Mutating an antibody Fv against profilin

The target was profilin: MSSWQAYITCLLEDGLCRDAAVVAISPRQILAARKGGLLEQMTAEEIDTILGPDRRSFFTQGLTIGGKRCSVIRDNLLTKGDHTMDIRIKWVDKDNPGYSLALAKANRVFIIIQGKRGIHGGTLNKKAFQMADYIRNTGC

The starting Fv, numbered sequentially along each chain, was: VH: QITLKESGPTLVKPTQTLTLTCTFSGFSLLDRFGAISWIRQPPGKALEWLASIFWSGVKEYNPSLKSRLTVTKDTSKNQVVLTMTNMDPVDTATYYCARIGVFSPHYWGQGTLVTVSS VL: DIQMTQSPSSLSTSVGDRVTITCRASQDVLTYVAWYQQKPGKAPKLLIYDADKLESGVASRFSGSGSGTDFTFTISSLQPEDVATYFCQQFLEFPLTFGQGTKLEIK

Predicted complex (target, then binder):
């Protein structure tokens, strides 16, 4: 099991997350994710959009994560002191408005987590922020 | 300041169970995404990772030793305990506990030598 | 499992000399390599993490480089206090694995 996979297991056991991934910033690649989950299916193009310099187009056009259409709610991913981004999956099924996603960037990786049904986006954001802060302060 | 210290017996007989305690300060597994590893070094030999325990209670074991190892934590006491069953003279080594950064040990205890001898 | 192979096993050189130690991973470990110094009877001390990052408080004569499978550790000008064993460690995958070490001595 990869060392990053242990962090995915820990995040899933915390009770807030249904899915999680750790993504290398350079090169664009998934280092670990929940097996069979949506985040494992992220493409390099999707990651490029997330990390790219255009911070405005995805507010009107949306973006995709694992091929699923998403709305960007709030973006401070490249903003010093925050480094987080809040996203919502538009359609999980017809009876659900979607799930919240939170992203947080460290130095060499970013993490992305999907909340369980009913988890507030602010709570999920705080979790992502704290995890990225830990990763950044211990070497990555 | 982060510190770790290993404690436990320095001499055990073959087949006995070794129990070592790591007591640490300057951080807590409750409040941080922390992990503690056990690593050993036979005299004059390479370091060997044994086990890690994460803040969530997730555990990773060296697959070659997994059947003999148990790691547990007591976060209220800032302690991690390693148990290793069926000790053999080849298990003679200095045993370290260490705080893992992103899986690389940044802070090490001083180590405790455990001799396995009749 | 990822094996870490160091070269040389031992090295004897003079104060002021440039020292180079290499470490080869059996698989791609990206930049997830650390370098340690260990003096007799002491715990290992982290010098370099993430292949080329100098740990806080470590002298600037120590450096690291590499990515993928080939990594290099360098002491730019050997000092008497640098007599120790040096070893690499990969931290990409469990089990975490260490190189066998390089014993550094002064002539």
């Amino acid at each position: 099991m990869s060392s990053w996979q242990a962090y995915i297991t820990c995040l899933l056991e915390d009770g807030l997350c249904r899915d999680a991934a750790v993504v290398a910033i350079s090169p664009r690649q998934i280092l670990a994710a929940r097996k069979g989950g949506l985040l494992e299916q992220m493409t390099a193009e999707e990651i490029d959009t997330i990390l790219g310099p255009d911070r405005r187009s995805f507010f009107t056009q949306g973006l995709t994560i694992g091929g699923k259409r998403c709305s960007v709610i709030r973006d401070n991913l490249l903003t010093k002191g925050d480094h987080t981004m809040d996203i919502r999956i538009k359609w999980v099924d017809k009876d659900n408005p979607g799930y919240s996603l939170a992203l947080a960037k460290a130095n060499r990786v970013f993490i992305i987590i999907q909340g369980k049904r009913g988890i507030h986006g602010g709570t999920l954001n705080k979790k992502a922020f704290q995890m990225a802060d830990y990763i950044r302060n211990t070497g990555c | 300041q982060i510190t770790l210290k290993e404690s436990g017996p320095t001499l055990v007989k073959p087949t006995q169970t070794l129990t070592l305690t790591c007591t640490f300060s300057g951080f807590s597994l409750l409040d941080r995404f922390g992990a503690i590893s056990w690593i050993r070094q036979p005299p004059g030999k390479a370091l060997e990772w044994l086990a890690s325990i994460f803040w969530s209670g997730v555990k990773e074991y060296n697959p070659s030793l997994k059947s003999r190892l148990t790691v547990t934590k007591d976060t209220s006491k800032n302690q991690v305990v390693l148990t290793m069953t069926n000790m053999d003279p080849v298990d003679t080594a200095t045993y370290y506990c260490a705080r893992i950064g992103v899986f690389s040990p940044h802070y090490w205890g001083q180590g405790t030598l455990v001799t396995v001898s009749s | 499992d990822i094996q870490m192979t160091q070269s040389p096993s031992s090295l004897s050189t003079s104060v002021g000399d440039r020292v180079t130690i290499t470490c080869r991973a059996s698989q791609d470990v990206l930049t997830y390599v650390a370098w340690y110094q260990q003096k007799p009877g002491k715990a290992p001390k982290l010098l370099i993490y993430d292949a080329d990052k100098l740990e806080s408080g470590v002298a600037s004569r120590f450096s690291g480089s590499g990515s993928g499978t080939d990594f290099t550790f360098t002491i730019s000008s050997l000092q008497p206090e640098d007599v120790a064993t040096y070893f690499c460690q990969q931290f990409l995958e469990f089990p975490l694995t260490f190189g066998q070490g390089t014993k550094l001595e002064i002539k």

Every structure and binding effect described here came from evaluating computer models, and none was measured.

The first candidate, heavy F33Y, was predicted to leave binding about as it was. In CDR-H1, heavy Phe33 had rested against target Gln130, Met131 and Tyr134, with a hydrogen bond from its backbone to Tyr134. The tyrosine kept only the packing against Tyr134, and its hydroxyl found no evident partner. The starting design remained the reference, the best design so far.

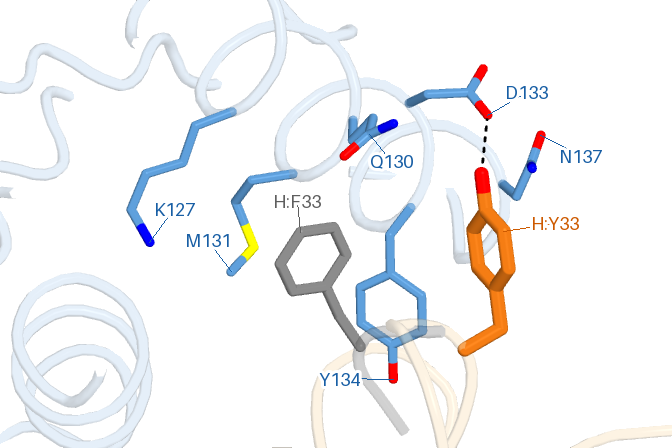
Heavy F33Y is shown near target Gln130, Met131 and Tyr134, with the old side chain gray, the new one orange and target residues blue. In every panel, a dashed line is a polar contact in that particular model; the text goes by what most predictions agree on, which may be fewer bonds.

The mutant combining heavy F33Y and I100R was expected to bind less avidly than the reference. The backbone of heavy Ile100, in CDR-H3, had hydrogen-bonded to target Tyr134, but the new complex could not be modelled reliably. Since F33Y alone had been neutral, the long, charged arginine was the likelier cause. Neither mutation was kept.

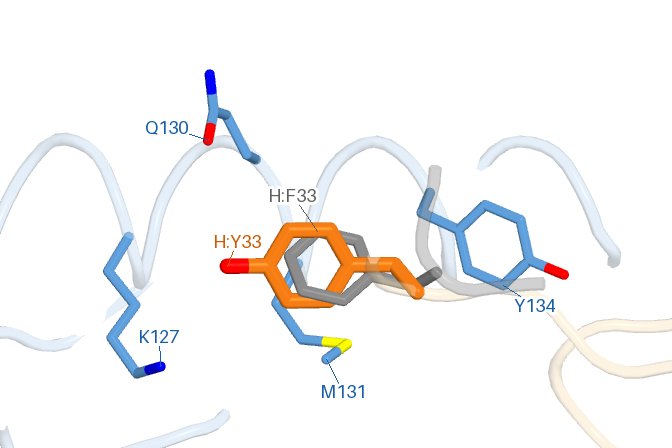
Heavy F33Y is shown with target Lys127, Gln130, Met131 and Tyr134.

Put simply, heavy F103Y made the modelled binder stick far less tightly, and it was dropped. Heavy Phe103, in CDR-H3, had lain against target Ser3, Trp4 and Tyr7. The tyrosine's placement was uncertain, but burying a hydroxyl without a hydrogen-bond partner is costly, and this site may have offered neither a partner nor the room.

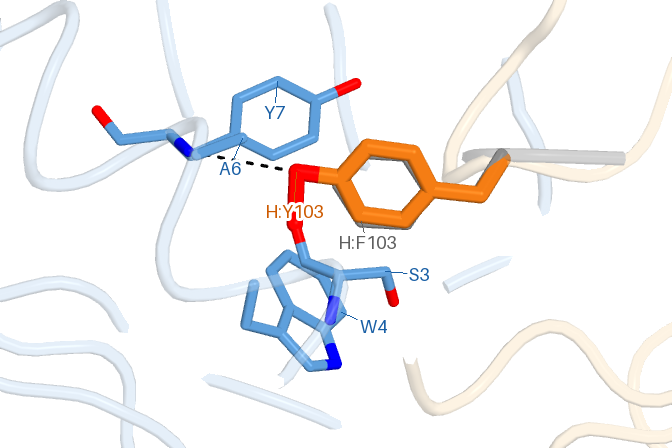
Heavy F103Y is shown with target Ser3, Trp4 and Tyr7.

Next, heavy F33Y with heavy V102P lowered predicted binding sharply. Heavy Val102 had nestled among target Trp4, Ile135, Thr138 and Cys140, a largely nonpolar group. The mutant gave no trustworthy arrangement from which to read new contacts. With F33Y neutral alone, suspicion fell on proline, which restricts the backbone and might have reshaped CDR-H3. The reference stood.

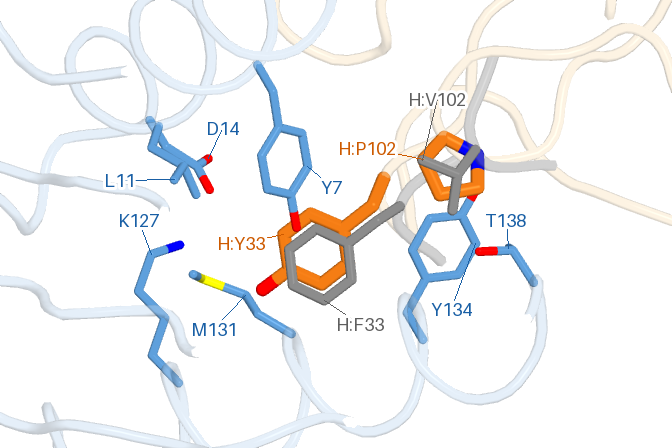
Heavy F33Y and V102P are shown with target Tyr7, Met131, Tyr134 and Thr138.

Heavy F33Y with light E93Y was a predicted gain for binding, and this candidate became the reference. In CDR-L3, light Glu93 had touched target Ser2 and hydrogen-bonded through its backbone to Ser3. Light Tyr93 lost that bond but lay across target Met1 and Ser2, while heavy Tyr33 met target Gln130, Met131 and Tyr134. The earlier result for F33Y pointed to E93Y, alone or in concert with it. An aromatic ring plausibly suited the greasy methionine better than a carboxylate did.

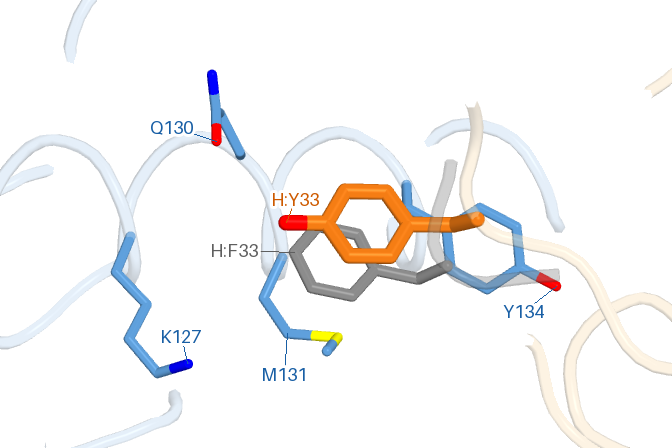
Heavy F33Y is shown beside target Lys127, Gln130, Met131 and Tyr134.

Heavy S56A and light K53R together strengthened computed binding, and both were carried forward. In CDR-H2, heavy Ser56 had contacted target Cys10, and the less polar alanine reached Glu13 as well. In CDR-L2, light Lys53 had sat near the similarly charged target Arg108. Arginine kept the positive charge but donated a hydrogen bond to the backbone of target Gly139. Either mutation could have produced the gain, which came even though this model lacked the salt bridge from light Asp50 to target Arg108.

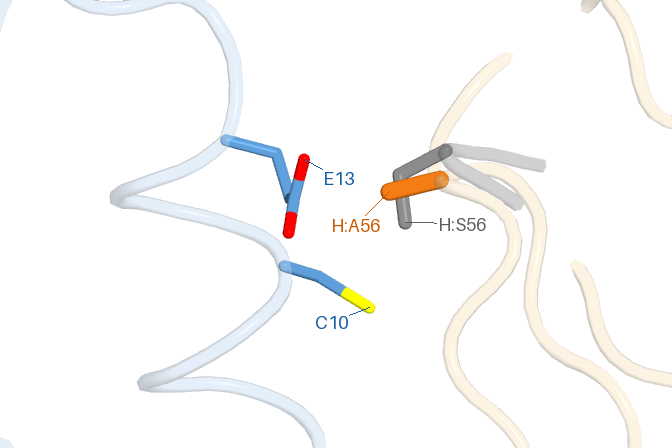
Heavy S56A is shown with target Cys10 and Glu13.

The heavy V102P mutant was predicted to bind less avidly than this new reference and was set aside. Valine had contacted target Trp4, Ile135 and Cys140, with a backbone hydrogen bond to Tyr7. Proline touched target Trp4, Tyr7, Tyr134, Ile135 and Thr138, but that bond disappeared, as did one from heavy Gly101 to target Tyr134. Broader packing apparently did not make up for an altered loop backbone.

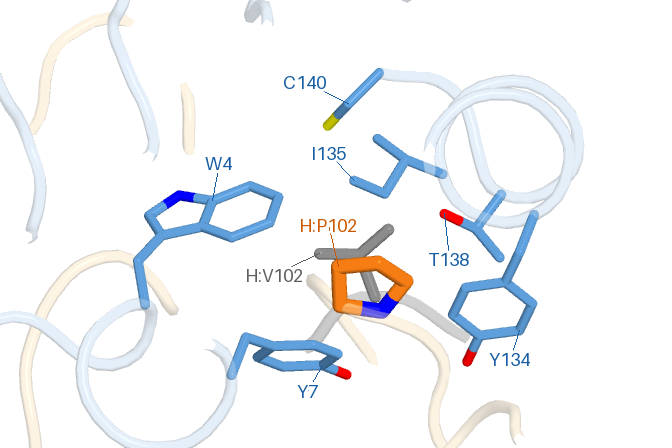
Heavy V102P is shown with target Trp4, Tyr7, Tyr134 and Ile135.

Heavy F103L made the binder stick more tightly in the prediction, and it joined the reference. Leucine met the same target residues as phenylalanine: Ser3, Trp4 and Tyr7. Nearby, heavy Val102 gained contact with target Thr138, and heavy Gly101 lost its hydrogen bond to target Tyr7. These shifts did not clearly explain the gain. Together with the tyrosine result, however, the outcome suggested a snug site that preferred a smaller nonpolar side chain.

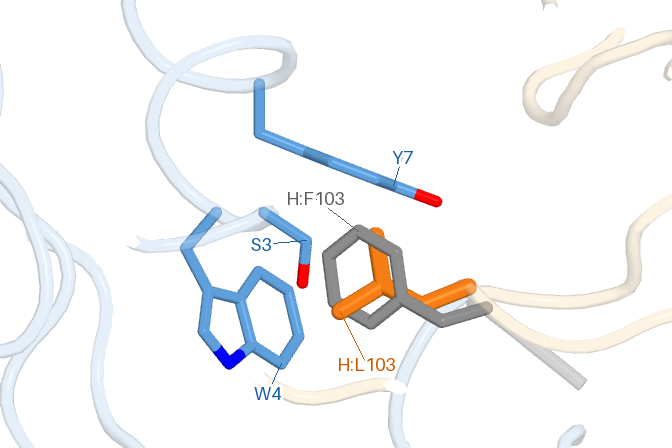
Heavy F103L is shown with target Ser3, Trp4 and Tyr7.

In the next candidate, heavy G34M and V102P lowered predicted binding, so neither was retained. Methionine in CDR-H1 only grazed target Tyr134, as glycine had. Proline exchanged valine's contact with target Ile135 for one with Cys140 and kept the backbone bond to Tyr7. Heavy Gly101 again lost its bond to target Tyr134, and heavy Trp55 lost contact with target Met131. This candidate alone could not show which mutation was responsible.

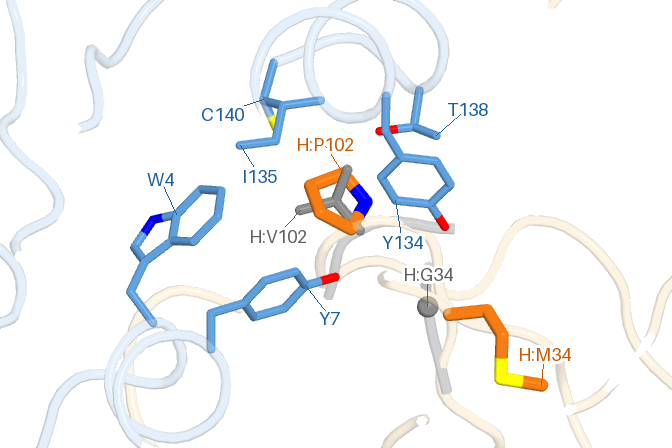
Heavy G34M and V102P are shown with target Trp4, Tyr134, Ile135 and Cys140.

Heavy V102P by itself, on the same reference, was a computed loss for binding and was discarded. Proline again traded target Ile135 for Cys140 while holding Trp4, Tyr7 and Thr138, and light Leu30 parted from target Pro27. The loss therefore did not require G34M. The backbone bond to target Tyr7 survived, so its breakage could not be a general explanation for proline's cost.

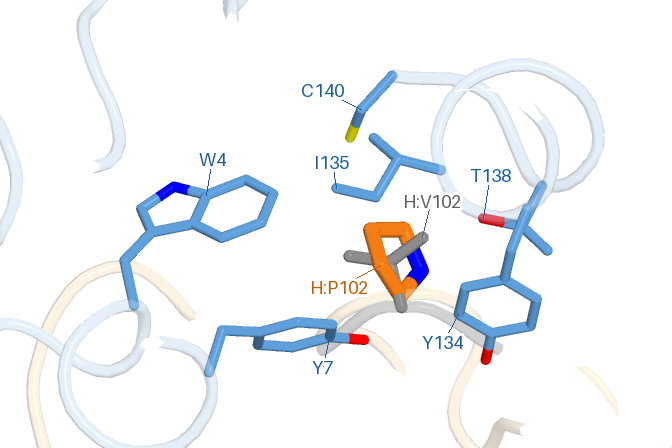
Heavy V102P is shown with target Trp4, Tyr7, Ile135, Thr138 and Cys140.

Heavy G101L strengthened predicted binding and entered the reference. Glycine had offered only a backbone hydrogen bond to target Tyr134. Leucine preserved it and laid a side chain against target Thr138, although heavy Val102 lost its packing against target Tyr7. The benefit probably came from covering more of the target's surface, and perhaps from making CDR-H3 less floppy.

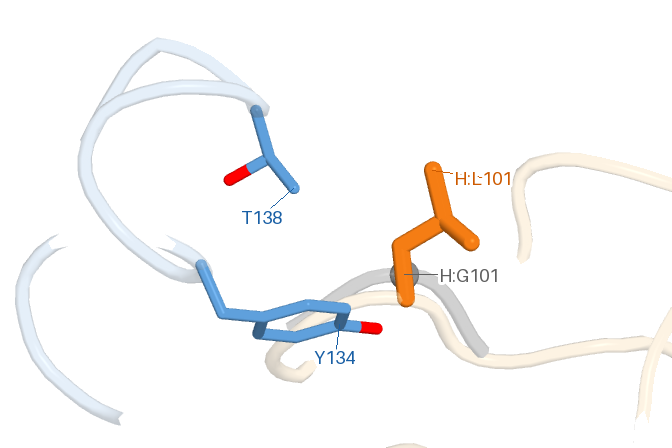
Heavy G101L is shown with target Tyr134 and Thr138.

On this background, the heavy V102P mutant was expected to bind about as the reference did, and valine stayed. Proline kept target Trp4 and the bond to Tyr7, gave up Ile135 and Thr138, and pressed against Tyr7, Tyr134 and Cys140. Heavy Leu101 swapped its hydrogen bond to target Tyr134 for packing against it. Proline's cost thus seemed to depend on the surrounding loop, with the neighboring leucine possibly compensating.

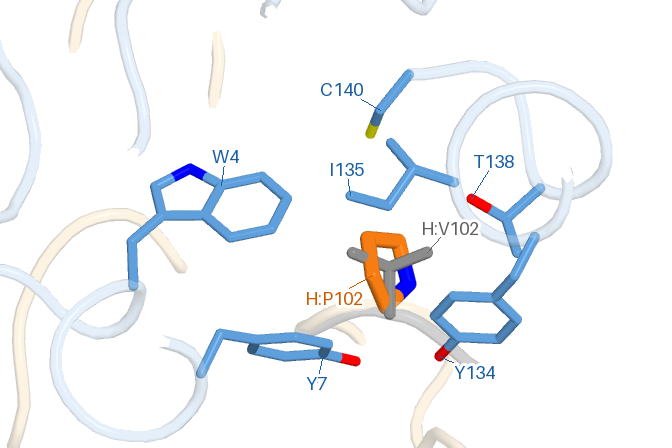
Heavy V102P is shown with target Trp4, Tyr7, Tyr134 and Cys140.

Heavy Y33D with light F94R made the modelled binder stick less tightly, and the pair was rejected. Heavy Tyr33 had covered target Gln130, Met131 and Tyr134, whereas the short, charged aspartate scarcely reached Tyr134. Light Phe94, in CDR-L3, had contacted target Ser3 and Ala6. Arginine lost Ala6 but hydrogen-bonded to Ser3 and, backbone to backbone, to target Met1. The new polar bonds apparently did not repay the lost aromatic packing, though neither mutation was tested separately.

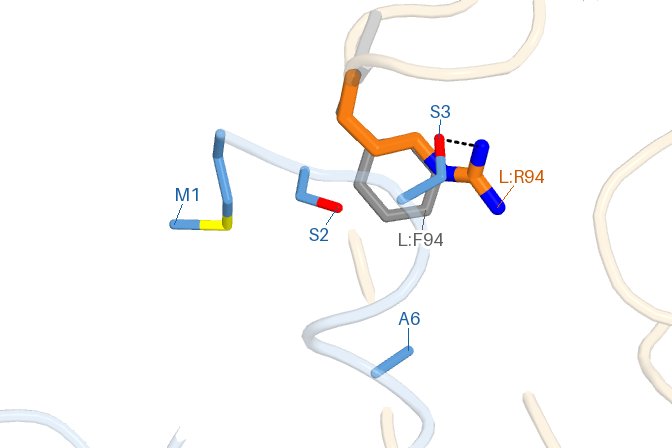
Light F94R is shown with target Met1, Ser2, Ser3 and Ala6.

Heavy W55Y with light L30Q lowered computed binding, leaving the reference unchanged. In CDR-H2, tyrosine touched target Tyr7, Cys10 and Met131, just as tryptophan had. In CDR-L1, glutamine replaced leucine's contact with target Pro27 by a hydrogen bond to target Gln29. The smaller ring may have filled its site less fully, or the hydrogen bond may have been worth less than the nonpolar contact.

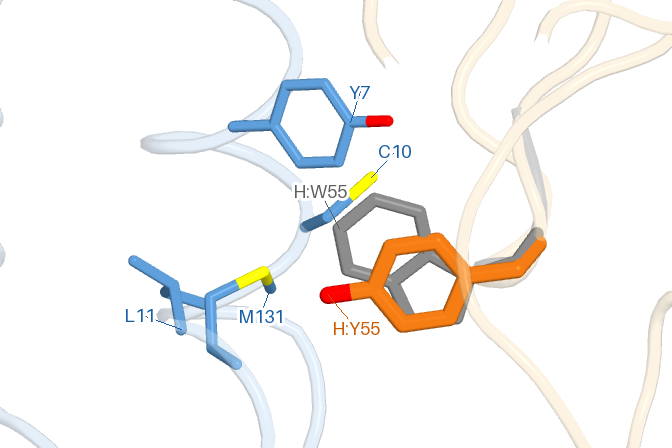
Heavy W55Y is shown with target Tyr7, Cys10, Leu11 and Met131.

The best design overall carried heavy F33Y, S56A, G101L and F103L with light K53R and E93Y. Its interface was modelled with confidence, and it was predicted to bind far better than the start.

Its sequence was: VH: QITLKESGPTLVKPTQTLTLTCTFSGFSLLDRYGAISWIRQPPGKALEWLASIFWAGVKEYNPSLKSRLTVTKDTSKNQVVLTMTNMDPVDTATYYCARILVLSPHYWGQGTLVTVSS VL: DIQMTQSPSSLSTSVGDRVTITCRASQDVLTYVAWYQQKPGKAPKLLIYDADRLESGVASRFSGSGSGTDFTFTISSLQPEDVATYFCQQFLYFPLTFGQGTKLEIK

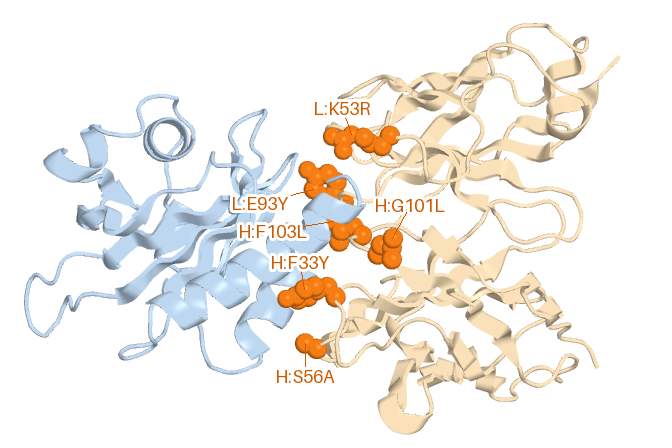
The whole final complex is shown with profilin pale blue, the binder pale orange and the side chains that differ from the start as orange spheres.

The predictions favored a largely nonpolar CDR-H3 at the heart of the interface, with heavy Leu101, Val102 and Leu103 against target Trp4, Tyr7, Ile135 and Thr138, and backbone hydrogen bonds to target Tyr7 and Tyr134. Around it, they favored designs with an aromatic ring at heavy 33 over target Met131 and Tyr134, and with heavy Phe54, Trp55, Ala56 and Val58 gathered around target Cys10.

On the light chain, the favored design placed Tyr93 and Phe94 along the target's N-terminus, Tyr32 against target Trp4 and Leu30 against target Pro27. Charged residues had specific partners: light Asp50 and Asp52 formed salt bridges with target Arg108, and light Arg53, though still near that like charge, bonded to the backbone of target Gly139. Several of these preferences rested only on paired mutations or on contacts never varied.

The predictions argued against tyrosine at heavy 103 and against proline at heavy 102, which was neutral at best. Less directly, they disfavored arginine at heavy 100, charges replacing the rings at heavy 33 and light 94, and a smaller ring at heavy 55 combined with a polar residue at light 30. Above all, they favored well-fitted nonpolar side chains on loops that kept backbone hydrogen bonds to the target.